Fitting a nanobody to a charged, aromatic patch on CutA

A surface that mixes aromatic rings with charged side chains asks two things of a binder: cover the rings, and give the charges partners to replace the water they lose. This site on CutA, a divalent-cation tolerance protein from Nitrospirota, poses that problem, with tyrosines and a tryptophan lying among acids and lysines.

Target sequence: MGTNSQDVWVVMVTVPNQEEADKIVDQTVGSHQAACATTIPLVHSTYWWEGKLVKDQETMVLLKTTVEKFQALQETIKKMHSYKVPEIIALPVMAGLPQYLEWVRDETH

Starting nanobody: QVQLVETGGGLVQAGGSLRLSCAASGSTFSDDDMGWFRQAPGKEREFVATIYGKNGSTYYADSVKGRFTISRDNGKNMVYLQMHSLKPEDTAIYYCAANGESFGSHRDGFDYWGQGTQVTVSS

Structure prediction before any mutation:
Amino acid sequence: MGTNSQDVWVVMVTVPNQEEADKIVDQTVGSHQAACATTIPLVHSTYWWEGKLVKDQETMVLLKTTVEKFQALQETIKKMHSYKVPEIIALPVMAGLPQYLEWVRDETH
Amino acid sequence: QVQLVETGGGLVQAGGSLRLSCAASGSTFSDDDMGWFRQAPGKEREFVATIYGKNGSTYYADSVKGRFTISRDNGKNMVYLQMHSLKPEDTAIYYCAANGESFGSHRDGFDYWGQGTQVTVSS
Repeated sequence: MGTNSQDVWVVMVTVPNQEEADKIVDQTVGSHQAACATTIPLVHSTYWWEGKLVKDQETMVLLKTTVEKFQALQETIKKMHSYKVPEIIALPVMAGLPQYLEWVRDETH
Repeated sequence: QVQLVETGGGLVQAGGSLRLSCAASGSTFSDDDMGWFRQAPGKEREFVATIYGKNGSTYYADSVKGRFTISRDNGKNMVYLQMHSLKPEDTAIYYCAANGESFGSHRDGFDYWGQGTQVTVSS
């Protein structure tokens, strides 16, 4: 069971392109606010905005971090992000390889 | 109402330069995201560049990166597209565009559009 894994979070962030993803990843991983980041270069987003169905192309960043670092991580991402209201959401890890989860904890101290 | 008026288009030889201007009126756009799109005859409108109001970050289509520069002057409510190393495939009507809110990249479009200015690049 993953009862001790829920302090490890995956934070999902969408950005306009790879260039902004790189800047955010360099800052957040480089400062140990996240242990690592995985970038998905192209995702398609569909959403309602001002009564219109909008289709967008974005880059997705998945940051592995801990609950203790989330507030600082979110503030850093918000400051760097081009969108006025960026998508920044966290998912707790329900289970994972124990050595990997411990590594995430060690790198976000 | 918000109005966007593009100027600066014209005929230029390949390898040349042009600077497009877009005057915004009818609102304060200091916080607005602004962009340029273009449409060649018989083709779909395509994204060229965005400049975000929040932080001034710029993003370009791959086809123009390194050759075009988007910039803004919030004091004059102006947006510019400086174009260098122009190619015949850059021939199109260029449209200035704007949004007041941002939840995305704007590659699919903007809420407000100008009437466009013609750029023709001869070989």

All structures and changes in binding described here are computed, not measured. Residues are numbered sequentially along each chain, without an antibody numbering scheme.

At the start, the nanobody's CDR2 loop lies against the target's Pro16, Ser82 and Tyr83, while CDR3 reaches across to Trp49 and Asp56. Each candidate is built on the current lead, the best design so far, and compared with it.

The first candidate carries H106W, replacing a CDR3 histidine that grazes the target's Asp56. Predicted binding is reduced. The model cannot place this nanobody reliably, so there are no new contacts to explain why.

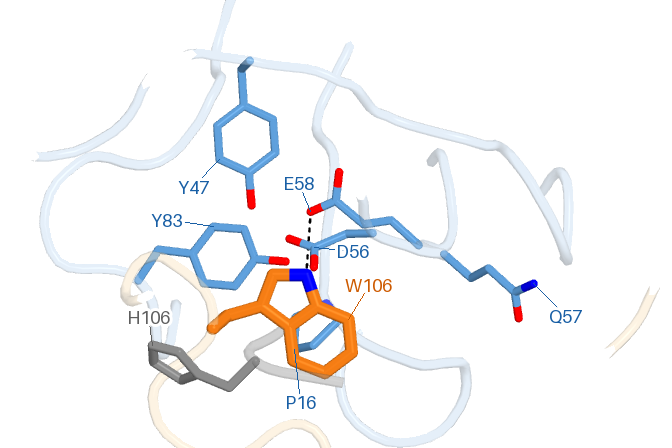
H106W near the target's Pro16, Asp56 and Tyr83, with the old side chain in gray, the new one in orange and target residues in blue. The close-ups each come from a single predicted structure, whose polar contacts are dashed; the discussion ignores those that don't recur across predictions.

G104N adds a side chain where a CDR3 glycine skims the target's Tyr47, Asp56, Glu58 and Tyr83. The substitution is expected to hurt, and the pose is uncertain. The loop may need glycine's small size or backbone freedom here.

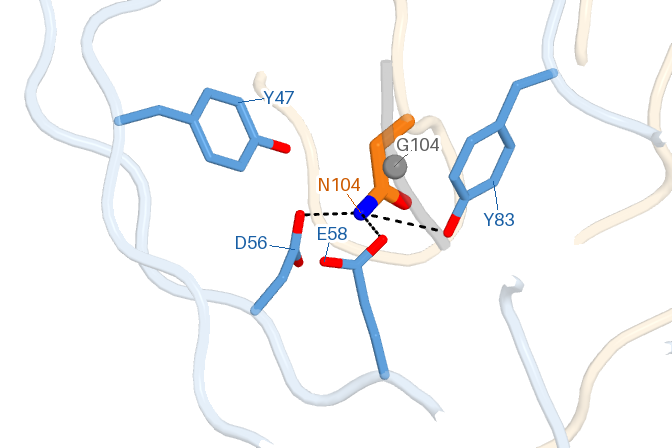
G104N among the target's Tyr47, Asp56, Glu58 and Tyr83.

Next come E101N, F103R and D108N together in CDR3. The binder's Glu101 rests against the target's Trp49, Phe103 against Trp49 and Val85, and Asp108 against Lys55. The modelled interface improves, making this the current lead.

Asn101 stays on the target's Trp49 and hydrogen-bonds to Tyr47. Arg103 lies along that tyrosine and forms salt bridges with the target's Glu58 and Glu87. Asn108 bonds to the target backbone at Lys55, although the binder's Ser105 loses its backbone bond to Asp56. Shedding acids and adding a positive charge plausibly suits this acidic patch, but no single substitution can claim the gain.

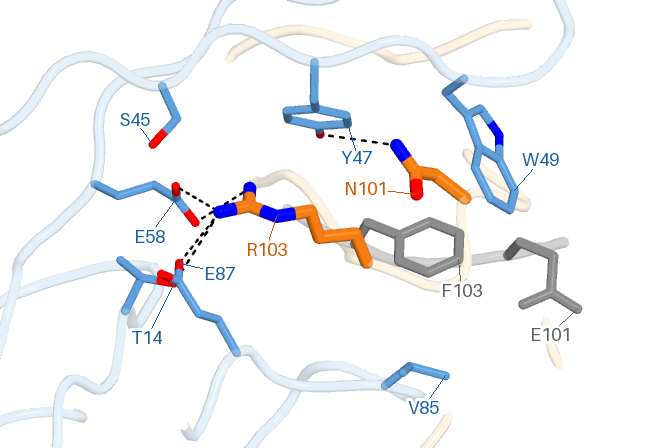
F103R and E101N with the target's Tyr47, Trp49, Glu58 and Glu87.

S57Q lengthens a CDR2 serine that just reaches the target's Ser82. This candidate is expected to be a stronger binder and is carried forward. The glutamine brushes the target's Glu20, Lys23 and Ser82, while the binder's Asn55 loses its hold on Met80 and Ser82. Such light contacts do not readily explain the gain.

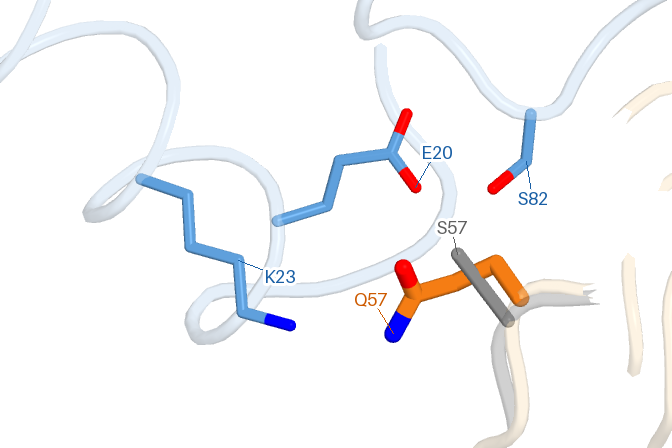
S57Q beside the target's Glu20, Lys23 and Ser82.

Q57I replaces that glutamine, and D111N neutralizes a CDR3 aspartate now salt-bridged to the target's Lys52. The pair is predicted to destabilize the complex greatly, leaving no dependable pose. Losing the charge pair or putting isoleucine among polar neighbours could each contribute.

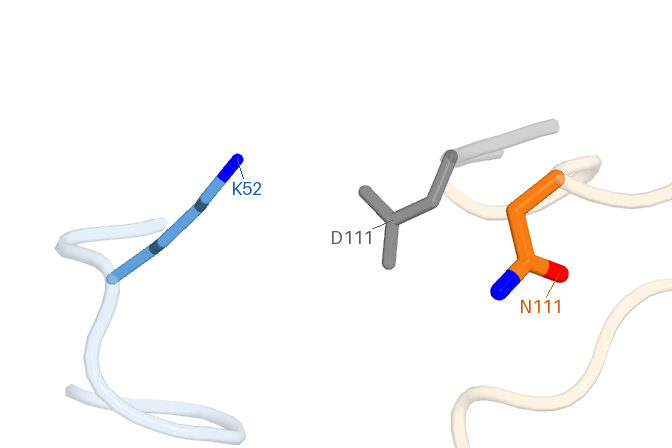
D111N beside the target's Lys52.

Another candidate combines Y59W, G100D, H106Y and R107Y. The binder's Tyr59 lies against the target's Asn17, Glu19 and Glu20, hydrogen-bonding to the last, and His106 also meets Asn17. Gly100 lightly contacts the target's Trp49 and Lys84, as Arg107 does its Asp56 and Gln57. Predicted binding is sharply reduced. With so many changes and no trustworthy structure, the cause stays open.

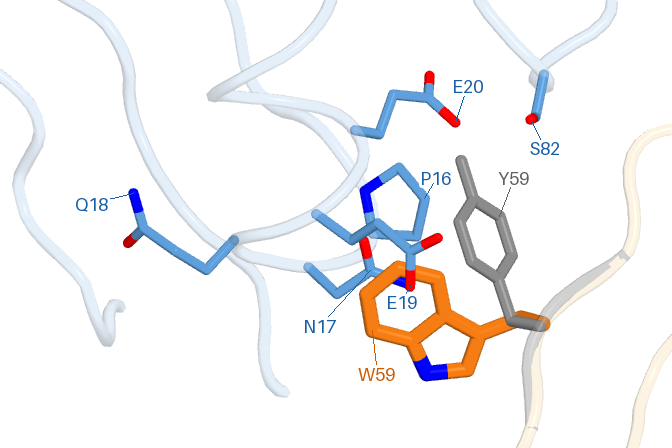
Y59W, laid onto the earlier design's pose, near the target's Asn17, Glu19 and Glu20.

G100T, S102P and H106W change that same glycine and histidine, along with the binder's Ser102, which nestles against the target's Trp49 and Lys84 and pairs backbone to backbone with Lys84 and Val85. The modelled interface deteriorates badly. No clear pose emerges, perhaps because CDR3 as it stands cannot absorb these changes and hold its shape.

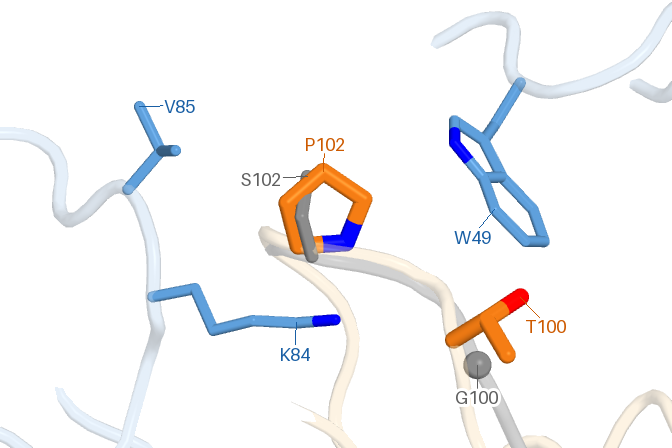
S102P and G100T with the target's Trp49, Lys84 and Val85.

N101Y and R103L replace the asparagine bonded to the target's Tyr47 and the arginine paired with its Glu58 and Glu87. The result is expected to be a much weaker binder. It has no settled placement, which is consistent with this patch preferring polar partners to more hydrophobic ones.

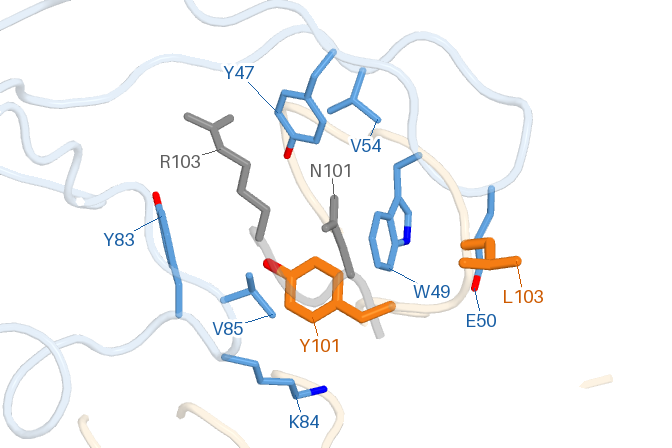
R103L and N101Y, laid onto the earlier design's pose, near the target's Tyr47, Trp49 and Val85.

S102P now appears alone, at the serine beside the target's Trp49, Lys84 and Val85. It is expected to hurt considerably, and the pose is unreliable. Proline restricts the backbone, which may be costly in this version of the loop.

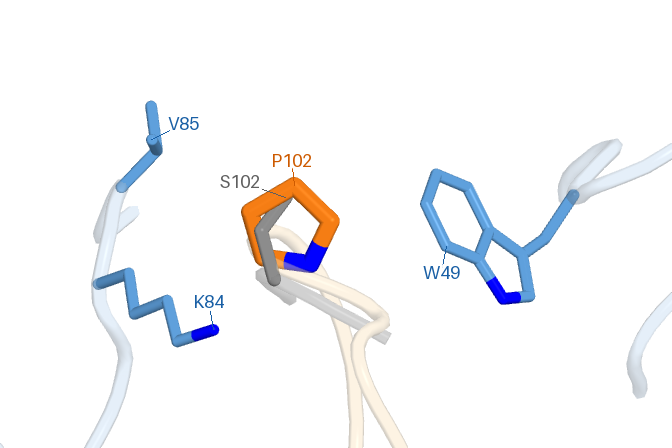
S102P with the target's Trp49, Lys84 and Val85.

Y52N shrinks the CDR2 tyrosine that covers the target's Pro16, Ser82 and Tyr83. Predicted binding falls steeply, with no convincing pose. An aromatic ring offers a broad face to proline and tyrosine, and a small amide probably cannot replace it.

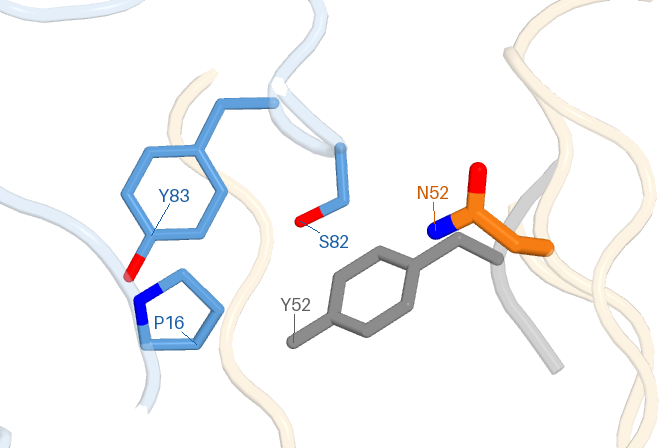
Y52N against the target's Pro16, Ser82 and Tyr83.

The next candidate joins G100T, S102P and H106W with G109A. The binder's Gly100 and Ser102 sit by the target's Trp49 and Lys84, and His106 by Asn17, while Gly109 has no lasting contact. The combination is predicted to stabilize the complex greatly, and all four substitutions enter the current lead.

Thr100 grazes the target's Trp49, and Pro102 preserves the serine's contacts, backbone pairing included. Trp106 covers the target's Pro16 and Asn17 and makes a backbone bond to Asp56, against which Ala109 now rests. The binder's Asp111 gains a hydrogen bond to Trp49. In exchange, Tyr59 stops leaning on the target's Glu20, framework Lys65 loses its salt bridge to Glu19, and Asn101 its bond to Tyr47.

Only G109A separates this candidate from the earlier trio, so alanine makes the difference in this background. It may steady a loop shape that accommodates the other three; its effect alone is untested.

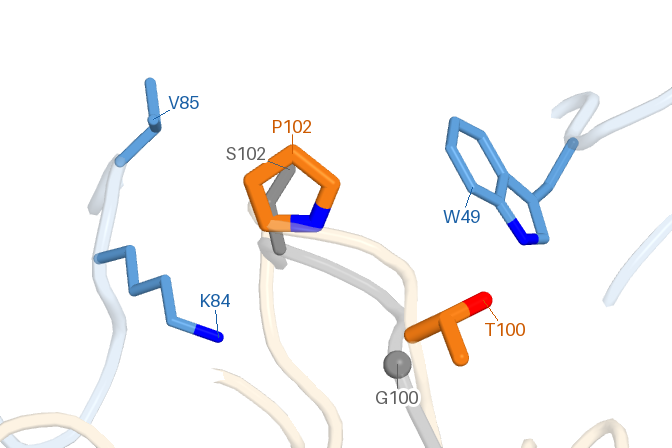
S102P and G100T beside the target's Trp49, Lys84 and Val85.

Y59N, R103P, S105T and D111F follow together. Tyr59 hydrogen-bonds to the target's Glu20, Arg103 engages its Tyr47 and Glu58, Ser105 skims the area around its Asp56, and Asp111 bonds to its Trp49. The modelled interface deteriorates severely, and no firm pose remains. Removing several polar interactions at once is a likely cause, though the blame cannot be divided.

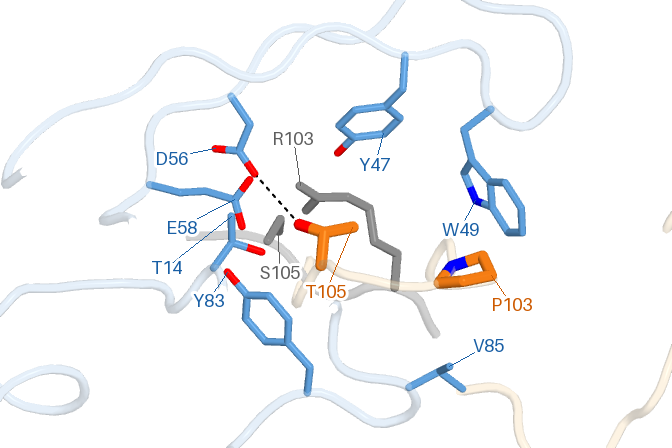
R103P and S105T among the target's Tyr47, Asp56, Glu58 and Tyr83.

D31L replaces a CDR1 aspartate that lies against the target's Lys84 and bonds to it through the backbone, while Y112E replaces a CDR3 tyrosine at the edge of the target's Glu50. Predicted binding is greatly reduced. Leu31 keeps the backbone bond but not the packing, Glu112 finds no steady partner, and the binder's Asp111 loses its bond to Trp49. Removing an acid near lysine and adding one near glutamate may both be unfavorable.

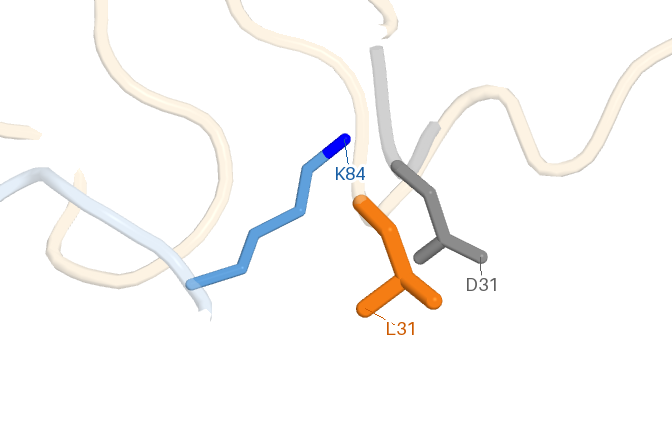
D31L beside the target's Lys84.

Y59F removes only the hydroxyl from the tyrosine that rests on the target's Asn17 and Glu19 and bonds to Glu20. This candidate is expected to be a far weaker binder and cannot be placed with confidence. Since the ring remains, the hydroxyl's hydrogen bond is the likely missing piece.

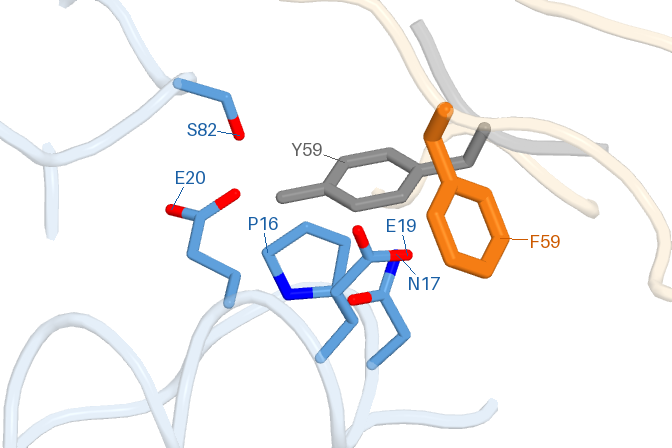
Y59F with the target's Asn17, Glu19 and Glu20.

Y59I changes the same tyrosine, and A109K replaces the alanine against the target's Asp56. Together they are predicted to destabilize the complex severely, leaving its geometry unresolved. Isoleucine also lacks the hydroxyl, so this says little about whether lysine would pair with the aspartate or crowd the loop.

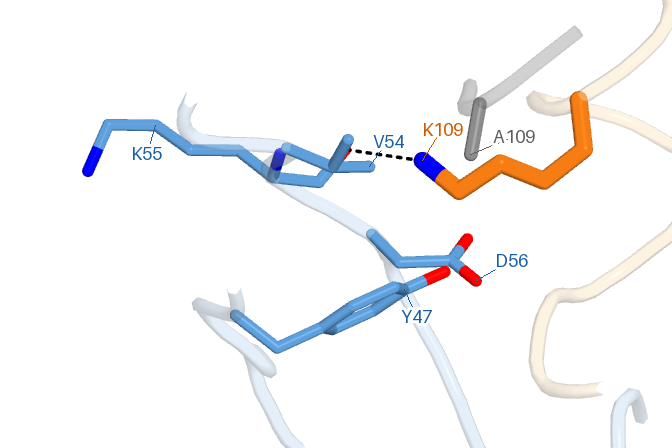
A109K near the target's Tyr47, Val54, Lys55 and Asp56.

Y112H alters the tyrosine that brushes the target's Glu50. Predicted binding is essentially unchanged, and the current lead keeps its tyrosine. Histidine makes no persistent contact, suggesting that this position contributes little directly.

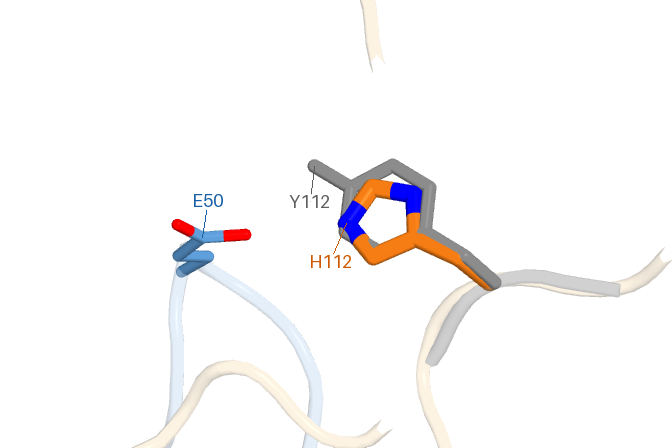
Y112H beside the target's Glu50.

G53E and S105T change a CDR2 glycine with no steady contact and the CDR3 serine that skims the target's Tyr47, Asp56, Glu58 and Tyr83. The pair is expected to help, and both are kept. Glu53 lies along the target's Lys84 and forms a salt bridge with it, while Thr105 hydrogen-bonds to Asp56. The binder's Asp33 also gains a salt bridge to Lys84, and Asn55 recovers its bond to the backbone of Met80. Better pairing of the target's charges probably helps, though neither substitution is tested alone.

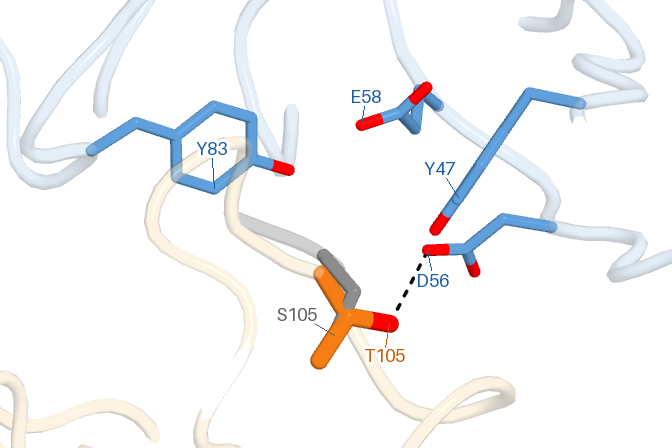
S105T among the target's Tyr47, Asp56, Glu58 and Tyr83.

K54L and T105I replace a CDR2 lysine that bonds to the target backbone at Lys78, His81 and Tyr83, and the threonine bonded to the target's Asp56. Predicted binding drops sharply, with no credible pose. Neither hydrocarbon side chain can donate a hydrogen bond, which may account for the loss.

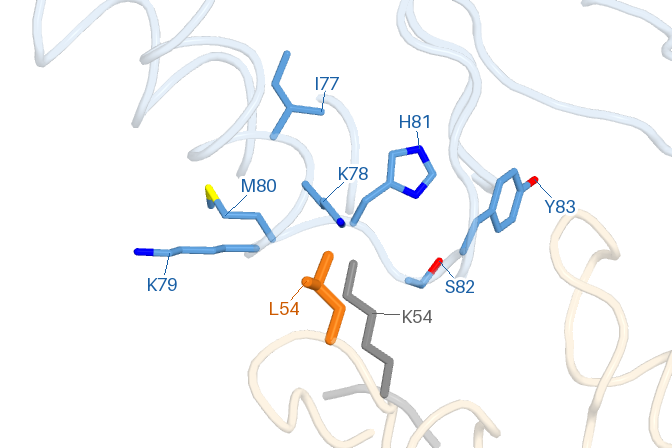
K54L near the target's Lys78, His81 and Tyr83.

The best design overall is therefore the candidate that adds G53E and S105T. It also carries S57Q, G100T, E101N, S102P, F103R, H106W, D108N and G109A, and is expected to be a much stronger binder than the starting nanobody, with a confidently modelled interface.

Final sequence: QVQLVETGGGLVQAGGSLRLSCAASGSTFSDDDMGWFRQAPGKEREFVATIYEKNGQTYYADSVKGRFTISRDNGKNMVYLQMHSLKPEDTAIYYCAANTNPRGTWRNAFDYWGQGTQVTVSS

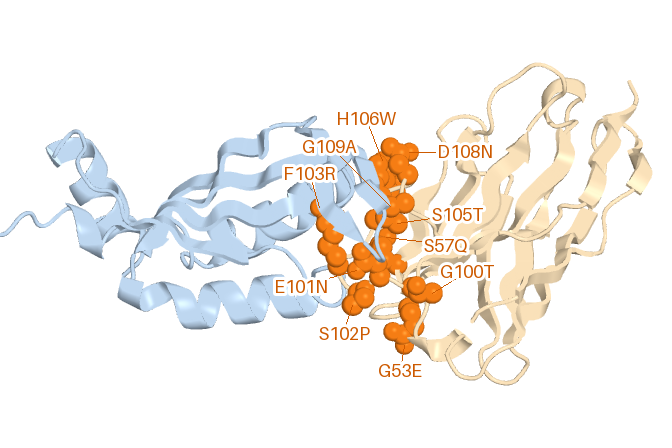
The whole final complex, with the target in pale blue, the binder in pale orange and side chains that differ from the start as orange spheres.

On the CDR1 and CDR2 side, the predictions favor acids at binder positions 31, 33 and 53 around the target's Lys84, and an aromatic ring at 52 over its Pro16 and Tyr83. They also favor lysine at 54 to bond to the target backbone, glutamine at 57, which ends up hydrogen-bonded to the target's Lys23, and tyrosine at 59, with its hydroxyl available to the target's Glu20.

In CDR3, they favor arginine at 103 for the target's Tyr47 and Glu58, glycine at 104, and a small hydroxyl-bearing side chain at 105 for its Asp56. The binder's Asn101, Pro102 and Asp111 gather around the target's Trp49, while Trp106 covers Pro16 and Asn17. That proline and tryptophan are favored only as part of a set with Thr100 and Ala109. The changes to avoid, according to the predictions, are shrinking the binder's Tyr52, trading its hydrogen-bonding or salt-bridging side chains for hydrophobic ones, and installing that CDR3 set without the alanine.